The target was a bacterial DUF3764 domain-containing protein.

Target sequence: MRLLMNAELSKTYADWKKVYDGHKWARDEANMKEILVGWCEEDQRIHVCFEVESMEVMEKFMEKHAEVIASSGHKQETTVVKILSDS

Starting antibody Fv, numbered sequentially along each chain: VH: QVQLVESGGGVVRPGRSLRLSCAASGFSMVFYTFNWVRQAPGKGLEWVAYISQDSKTKYYRDSVKGRFTISRDDSKNTLYLQMNSLRTEDTAVYYCARAFAFYLPRVNLYQLLSVWGLGTTVTVSS VL: DIVMTQSPLSLSVTPGEPASISCRSSQSLVNSDGYNYLDWYLQKPGHSPQLLIYLASKRFSGVPDRFSGSGSGTEYTLKISRVEAEDVGVYYCMQNYEWPLTFGQGTKLEIK

A model of the two together, with the target as the first chain:
């Protein structure tokens, strides 16, 4: 299934992206496949789309790695996750 | 261990107030929305109230709107239900349940109620 | 409000035999993303409810593969391929399509 996440940052996108890229091992371990990642100037948010087996994968990932995610500048309380169609 | 534990239930007369608490442990509340669901004696499940992760969006079933207030304090890992003007039909076991904060484009809804509390009993009788 | 109707309301099953529970909604639960916004819960005697199936057909983590969900639109089915003693309790469908969230009446499963 495809999940589209977006959130506000407390740091620059470049700073967030360094932590995000360094955390690929954790996404690989969770079998979370990146479809796209980017910054949207219009809404001032990151947008990240993942292919995952289930919604539980995203939930467990966010819970397990909450400290790393917070350290990236990801404002966790602003997180929105949308379910996209498969095609 | 992820856990939700309700407290604050009791026996009260109609028209009185109670405040339920739901203590969260083993996780941070910041990624979660919360719901209260109740079950009258010998009856089925009934959804009561919802609160978003930032507390800006709240929903209530019609029969409790204006009487009940859902709130959360993430710094204390605690969810609340303030119940005013209690009626005999509010008699039930009250469960809190967490859901991952999903935002749906059409209806701003999806509540995967993956973790439930143990329940606390509210009895409203004269 | 979306009315959820379960059948049967009570079911007595011999261990090892299959069971099937139906849930009907008063309107379509199909969202624009193509998913059916219906979930199944089990409440074992003396326990709080537990999630079994979400989005009509997806098993929640730790749920045995003998549980399966199917259906679309307004009609949904929970199947247990071989009933075990631990499956005793009340099964609820819930629509997750719009506010207020609404449950079916429940189906009590007993062992014969």
């Amino acid at each position: 299934m495809r999940l589209l996440m977006n959130a506000e940052l407390s740091k620059t996108y470049a700073d967030w992206k360094k932590v995000y890229d360094g955390h690929k091992w954790a996404r690989d371990e969770a079998n979370m496949k990146e479809i796209l990642v980017g910054w949207c100037e219009e809404d001032q948010r990151i947008h990240v789309c993942f292919e995952v087996e289930s919604m539980e994968v995203m939930e467990k990932f966010m819970e397990k790695h909450a400290e790393v995610i917070a350290s990236s500048g990801h404002k966790q309380e602003t997180t929105v996750v949308k379910i996209l169609s498969d095609s | 261990q992820v856990q939700l534990v309700e407290s604050g239930g009791g026996v009260v007369r109609p028209g009185r107030s109670l405040r339920l608490s739901c203590a969260a442990s083993g996780f941070s509340m910041v990624f979660y929305t919360f719901n209260w669901v109740r079950q009258a004696p010998g009856k089925g499940l009934e959804w009561v109230a919802y609160i978003s992760q930032d507390s800006k969006t709240k929903y209530y079933r019609d029969s409790v709107k204006g009487r009940f207030t859902i709130s959360r304090d993430d710094s204390k890992n605690t969810l609340y239900l303030q119940m005013n003007s209690l009626r005999t039909e509010d008699t039930a076991v009250y469960y809190c349940a967490r859901a991952f904060a999903f935002y749906l484009p059409r209806v701003n809804l999806y509540q995967l109620l993956s973790v439930w509390g143990l329940g606390t009993t509210v009895t409203v009788s004269s | 409000d979306i009315v959820m109707t379960q059948s049967p309301l009570s079911l007595s099953v011999t261990p090892g035999e299959p069971a099937s529970i139906s849930c009907r909604s008063s309107q379509s639960l199909v969202n624009s993303d193509g998913y059916n916004y219906l979930d199944w819960y089990l409440q074992k005697p003396g326990h709080s409810p537990q999630l079994l199936i979400y989005l009509a057909s997806k098993r929640f983590s730790g749920v045995p593969d003998r549980f399966s969900g199917s259906g679309s639109g307004t009609e949904y089915t929970l199947k247990i391929s071989r009933v075990e003693a631990e499956d005793v309790g009340v099964y609820y469908c819930m629509q997750n399509y719009e506010w207020p969230l609404t449950f079916g009446q429940g189906t009590k499963l007993e062992i014969k």

All structures and effects on binding described here came from computation, not from experiment.

## Design 1

With VH F100R and VL D33Q+L55F, the antibody was predicted to bind much more weakly than the starting design, its parent. VH Phe100, in CDR-H3, had rested against target Met58, Glu59, Met62 and Val81. VL Leu55 had touched target Met55, while VL Asp33 was peripheral. The variant could not be placed reliably, so its contacts were unknown, but a largely hydrophobic patch seemed a poor home for a charged arginine.

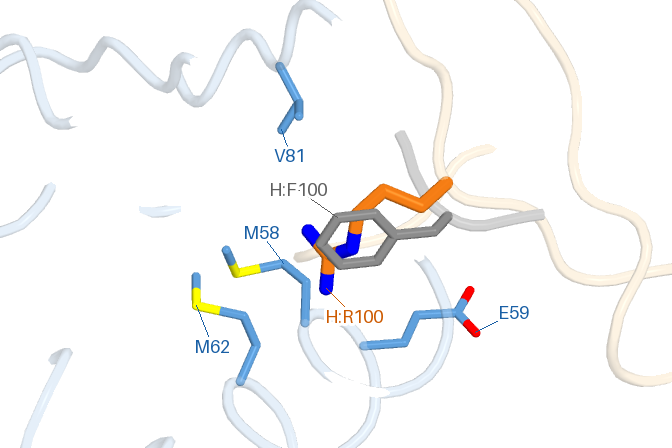
VH F100R beside target Met58, Glu59, Met62 and Val81, with the old side chain gray, the new one orange and target residues blue. These views use one predicted model apiece and draw its polar contacts as dashes; the discussion ignores those that don't recur across predictions.

## Design 2

Combining VH Q53M with VL Y35D decreased predicted affinity. VH Gln53 had hydrogen-bonded to the backbone of target Thr79, and VL Tyr35 had lain against target Met1 and Ile83 while bonding to Asp86. No dependable pose emerged. Methionine lacks glutamine's amide, and aspartate might have repelled target Asp86, so either swap could have been responsible.

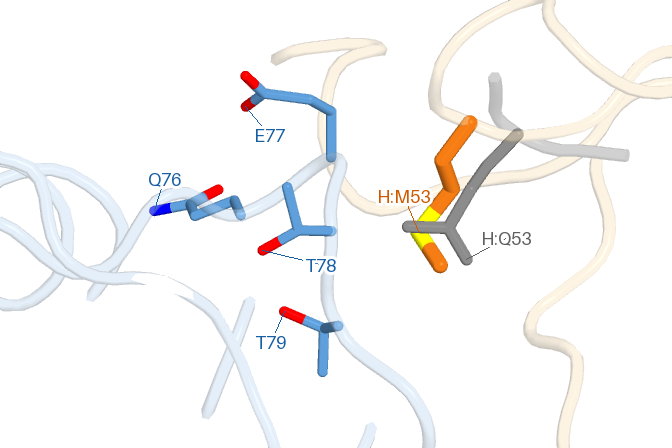
VH Q53M with target Gln76, Glu77, Thr78 and Thr79.

## Design 3

VH F100H+Y110I came out far behind in the prediction. Both swaps altered CDR-H3 rings that had covered target methionines: Met58 and Met62 for VH Phe100, Met55 for VH Tyr110. The new binding geometry was uncertain, although a more polar histidine and a smaller isoleucine plausibly shielded that surface less well.

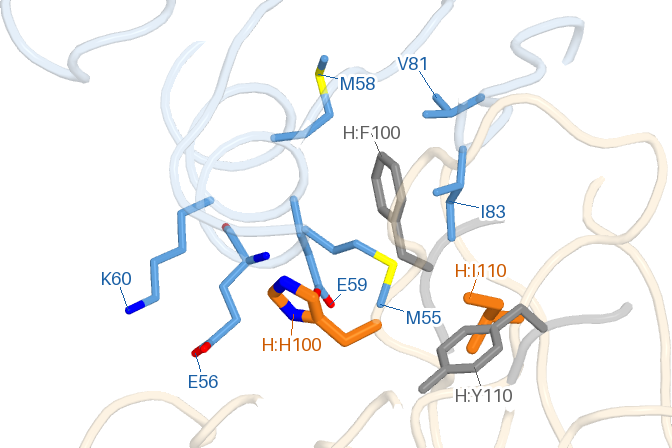
VH F100H+Y110I overlaid on the parent's pose, near target Met55, Met58, Glu59 and Val81.

## Design 4

After VH F100K and VL D33Y, the modelled interface deteriorated sharply. VL Asp33 had only grazed the target, which made the loss of VH Phe100 the likelier cause. Lysine, like arginine, would be costly to bury among methionines, though there was no trustworthy structure to confirm this.

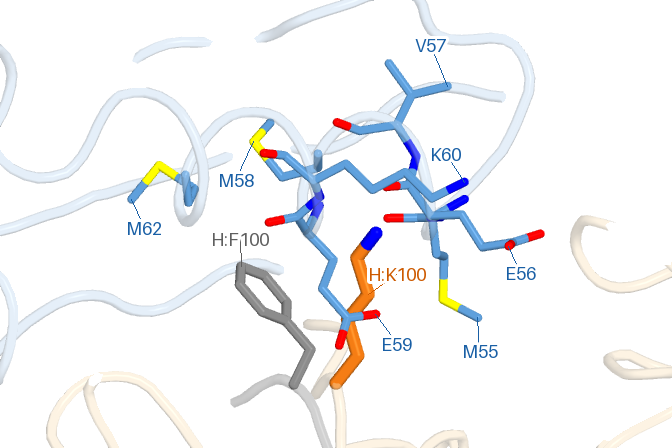
VH F100K overlaid on the parent's pose, near target Met55, Met58, Glu59 and Met62.

## Design 5

VL D33L+N96Q was predicted to bind more tightly and became the parent. VL Leu33 brushed target Ile83 and Ser85 much as aspartate had, and VL position 96 made no lasting contact before or after, so local contacts did not explain the gain. Elsewhere, VH Phe31 reached target Ile69 and VH Phe102 reached target Met58, while VL Tyr35 lost its bond to target Asp86.

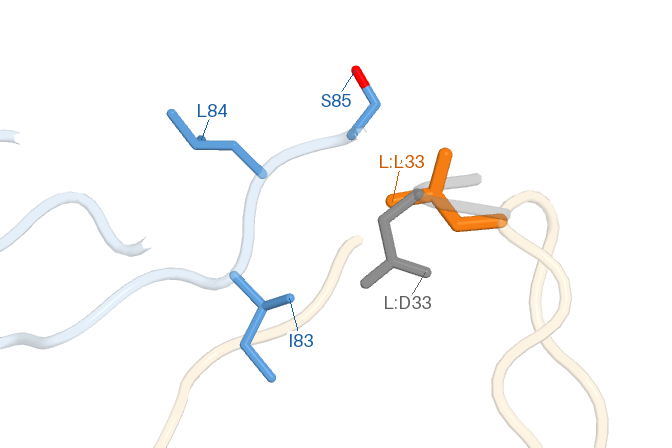
VL D33L with target Ile83, Leu84 and Ser85.

## Design 6

VH D54R+F102L with VL F60Y increased predicted affinity, and all three swaps were carried forward. VH Arg54 settled against target Glu77 and Thr78, where aspartate had hardly reached Glu77. VH Leu102 kept target Met55, Val81 and Ile83 but gave up Leu3 and Met58. In CDR-L2, VL Tyr60 preserved the ring contact with target Glu56 and added hydrogen bonds to Glu59 and Lys60. Its hydroxyl offered an attractive explanation, but that swap was not tested alone.

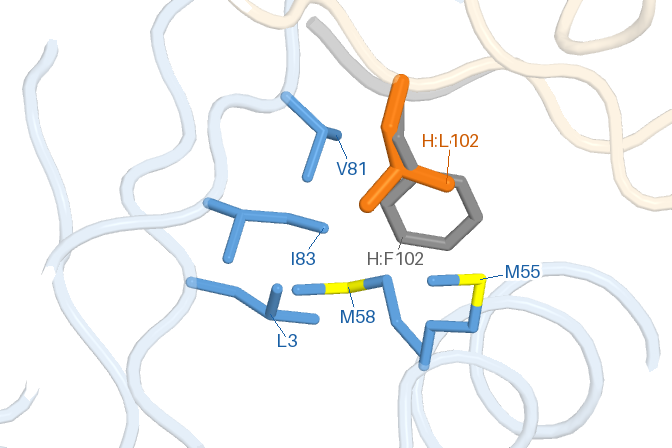
VH F102L among target Leu3, Met55, Met58, Val81 and Ile83.

## Design 7

VH R54D+V107G came out far ahead in the prediction and became the parent. Restoring VH Asp54 left only a glancing contact with target Glu77, so the arginine's packing was evidently dispensable. Neither valine nor glycine at VH position 107 steadily touched the target. Elsewhere, VH Gln53 gained packing with target Glu77, and VL Tyr54 with target Glu56. Glycine may have let CDR-H3 adopt a more comfortable shape, but the contacts did not account for so large a gain.

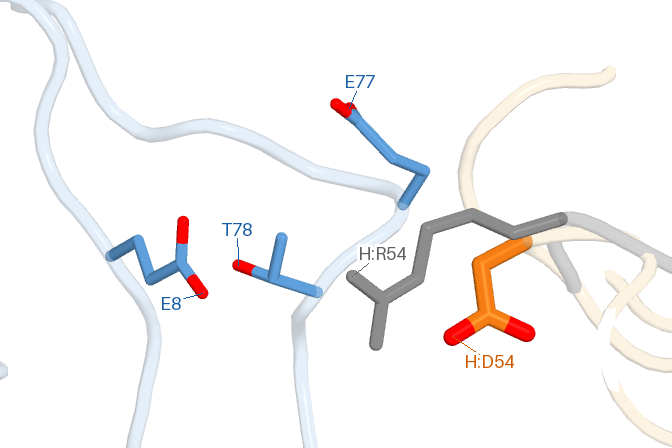
VH R54D with target Glu8, Glu77 and Thr78.

## Design 8

Pairing VH L112Y with VL Y54H greatly decreased predicted affinity. VH Tyr112 pressed against target Met55, Glu56 and Glu59, which leucine had only skimmed, and hydrogen-bonded to Glu59. However, the framework residue VL Tyr54 had covered target Met55 and Glu56 and bonded to Glu56, whereas the shorter histidine scarcely reached them. That loss may have outweighed the added contacts.

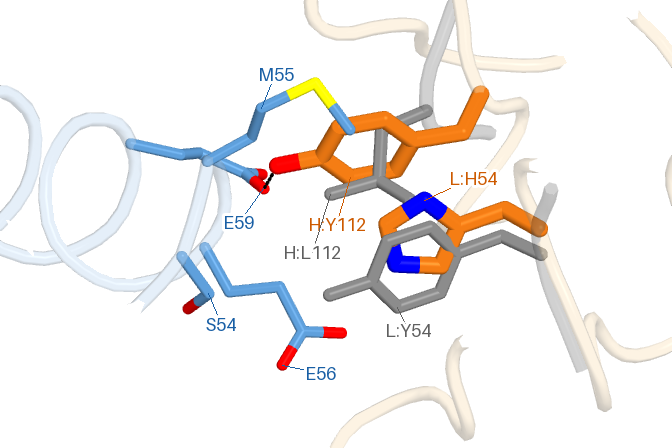
VH L112Y and VL Y54H with target Ser54, Met55, Glu56 and Glu59.

## Design 9

The VL Y54R+S61K variant was predicted to bind far more weakly. VL Arg54 still lay against target Met55 and Glu56, exchanging tyrosine's hydrogen bond for a salt bridge. VL Lys61 lost the bond that serine's backbone had made to target Glu56. Adding positive charge near this acidic helix was not enough, perhaps because charged groups must shed water to pair.

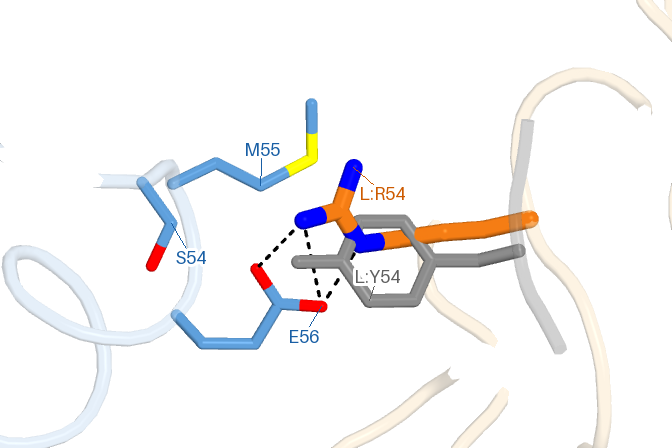
VL Y54R with target Ser54, Met55 and Glu56.

## Design 10

With VH Y32H+F100R+L104F, the modelled interface deteriorated severely. VH Tyr32 had bonded to the target backbone at Glu59 and Glu63, VH Phe100 had occupied the methionine-rich patch, and VH Leu104 had touched target Ile83. The variant's placement was unresolved. This echoed the earlier arginine at VH position 100, though the other swaps may have contributed.

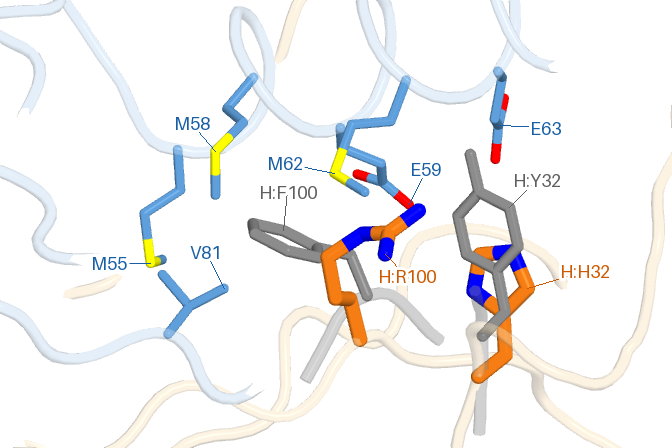
VH Y32H+F100R with target Met55, Met58, Glu59, Met62, Glu63 and Val81.

## Design 11

VH L112Y with VL Y54V+S61K fell far behind the parent in the prediction. VH Tyr112 again bonded to target Glu59, and VL Lys61 leaned on target Lys60. Yet the small VL Val54 no longer reached target Met55, and both VL positions lost their hydrogen bonds to target Glu56. As in design 8, new contacts apparently could not replace the hold on this end of the helix.

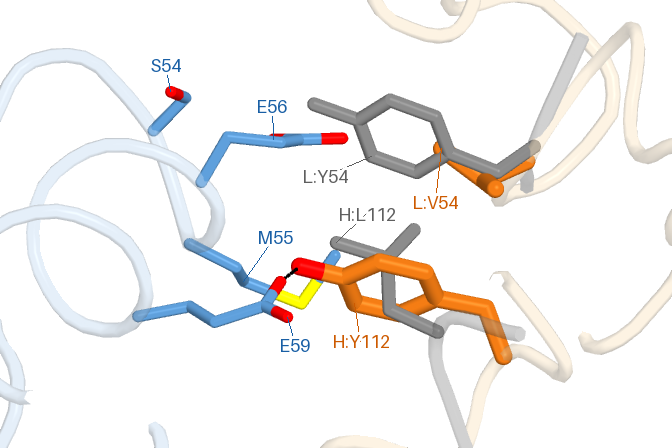
VH L112Y and VL Y54V with target Ser54, Met55, Glu56 and Glu59.

## Design 12

For VH D54N+F100I with VL Y54W, predicted affinity decreased steeply. VH Asn54 made closer contact with target Glu77. VH Ile100 retained target Met55 and Glu59 but lost Met58 and Val81, suggesting that this position needed reach as well as hydrophobicity. VL Trp54 contacted target Met1, Met55 and Ile83, leaving Glu56 without tyrosine's packing or hydrogen bond.

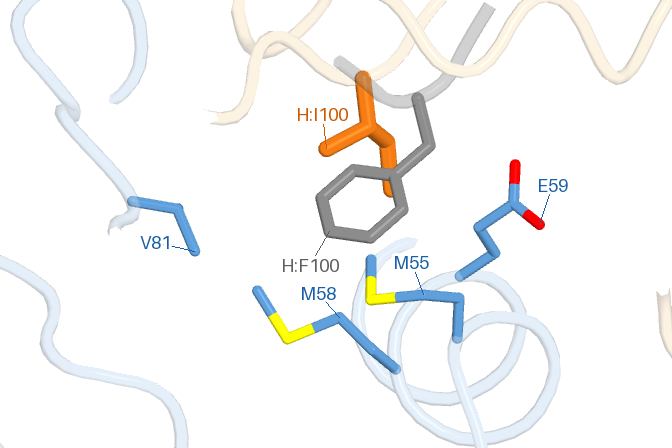
VH F100I with target Met55, Met58, Glu59 and Val81.

## Design 13

VH F31M+L104Y+S114K was predicted to bind much more weakly. VH Met31 kept target Met62 but touched Glu59 instead of Thr79, while VH Tyr104 stayed on target Ile83. VH Lys114 turned serine's hydrogen bond with target Glu59 into a salt bridge. Meanwhile VH Tyr32 lost its bonds to the target backbone, so the new side chains around Glu59 may have disturbed an existing arrangement.

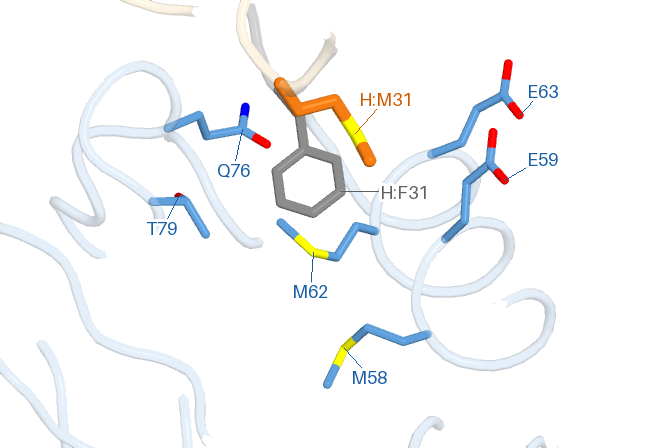
VH F31M near target Glu59, Met62, Gln76 and Thr79.

## Design 14

VH V30I+Y103F+L104T came out behind in the prediction. VH Ile30 touched target Gln76 and Glu77 as valine had. VH Phe103 preserved backbone pairing with target Val81 and Ile83 but lost contact with Lys82, and VH Thr104 let go of target Ile83. Thinner side-chain packing along the strand was a plausible cause.

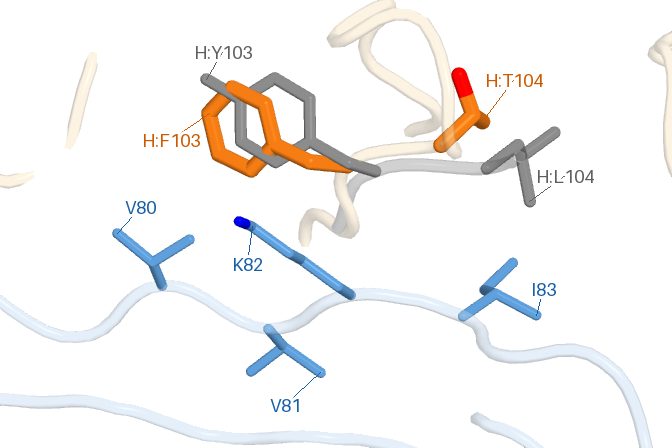
VH Y103F+L104T along target Val80, Val81, Lys82 and Ile83.

## Design 15

The swaps VH D54I+F100N made the modelled interface deteriorate greatly. No reliable complex was obtained. Since VH Asp54 had been marginal, suspicion fell on VH position 100, where a small, polar asparagine was unlikely to span target Met55, Met58 and Val81 as phenylalanine had.

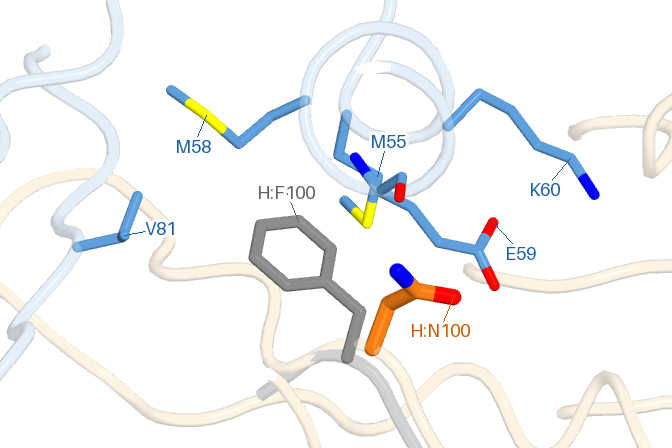
VH F100N overlaid on the parent's pose, near target Met55, Met58, Glu59 and Val81.

## Design 16

VH V30N+R98Y+Y103V brought a large decrease in predicted affinity. VH Arg98 had formed salt bridges with target Glu59 and Glu63, whereas tyrosine offered only a hydrogen bond to Glu63. VH Val103 held target Val80 and Val81 but lost Lys82 and the backbone bond to Ile83. VH Asn30 drew back from target Gln76 and Glu77. With helix and strand contacts both eroded, no single swap could be blamed.

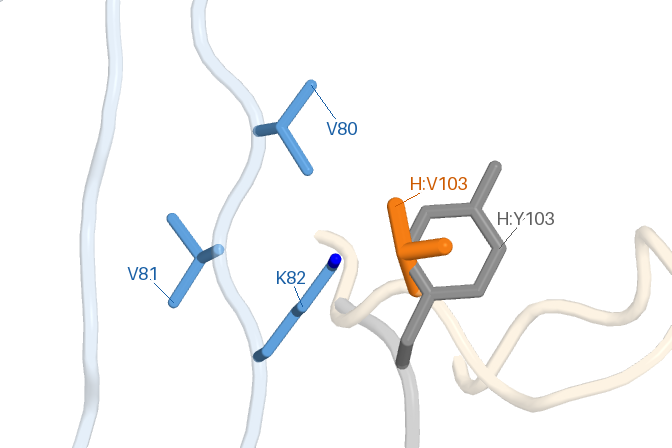
VH Y103V with target Val80, Val81 and Lys82.

## Design 17

VH V30I+Q53M was predicted to bind far more weakly. VH Ile30 kept target Gln76 but lost Glu77, while VH Met53 kept target Glu77 and added Thr79. These modest changes did not readily explain the outcome. Indirect shifts may have mattered, as VH Phe100 lost target Met55 and VH Tyr32 lost its bond to the backbone of target Glu63.

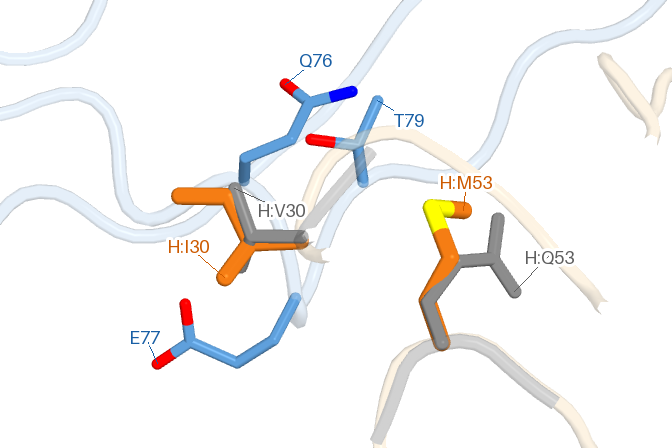
VH V30I+Q53M with target Gln76, Glu77 and Thr79.

## What the predictions favored

Design 7 was the best of the series, far ahead of the start in the prediction and with a confidently modelled interface. It carried VH F102L+V107G and VL D33L+F60Y+N96Q.

Final sequence: VH: QVQLVESGGGVVRPGRSLRLSCAASGFSMVFYTFNWVRQAPGKGLEWVAYISQDSKTKYYRDSVKGRFTISRDDSKNTLYLQMNSLRTEDTAVYYCARAFALYLPRGNLYQLLSVWGLGTTVTVSS VL: DIVMTQSPLSLSVTPGEPASISCRSSQSLVNSLGYNYLDWYLQKPGHSPQLLIYLASKRYSGVPDRFSGSGSGTEYTLKISRVEAEDVGVYYCMQQYEWPLTFGQGTKLEIK

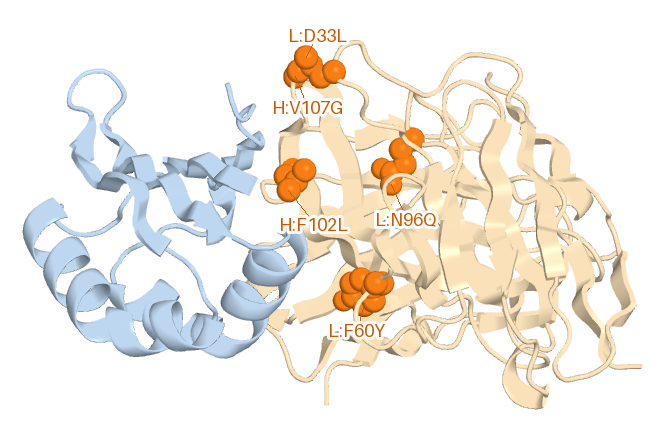
The final complex, with the target pale blue, the binder pale orange and side chains that differ from the start as orange spheres.

The predictions favored a hydrophobic CDR-H3 covering target Met55, Met58, Val81 and Ile83, with phenylalanine at VH position 100, supported by VH Leu102, Leu104 and Tyr110. VH Tyr103 paired its backbone with the target strand while contacting Val80 and Lys82, and VH Phe31 covered target Met62.

Along the acidic helix, they favored specific polar partners: VH Arg98 for target Glu59 and Glu63, and hydroxyl-bearing side chains at VH Tyr32 and Ser114 and VL Tyr54 and Tyr60. The backbone of VL Ser61 also held target Glu56. Glycine at VH position 107 accompanied the largest gain without steadily touching the target.

The changes to avoid were charged, polar or smaller residues at VH position 100, replacement of VL Tyr54, and trading established hydrogen bonds for extra salt bridges. Because swaps always came in groups, these preferences remained inferences, best supported at VH Phe100 and VL Tyr54, where every design with a replacement was predicted to bind far more weakly.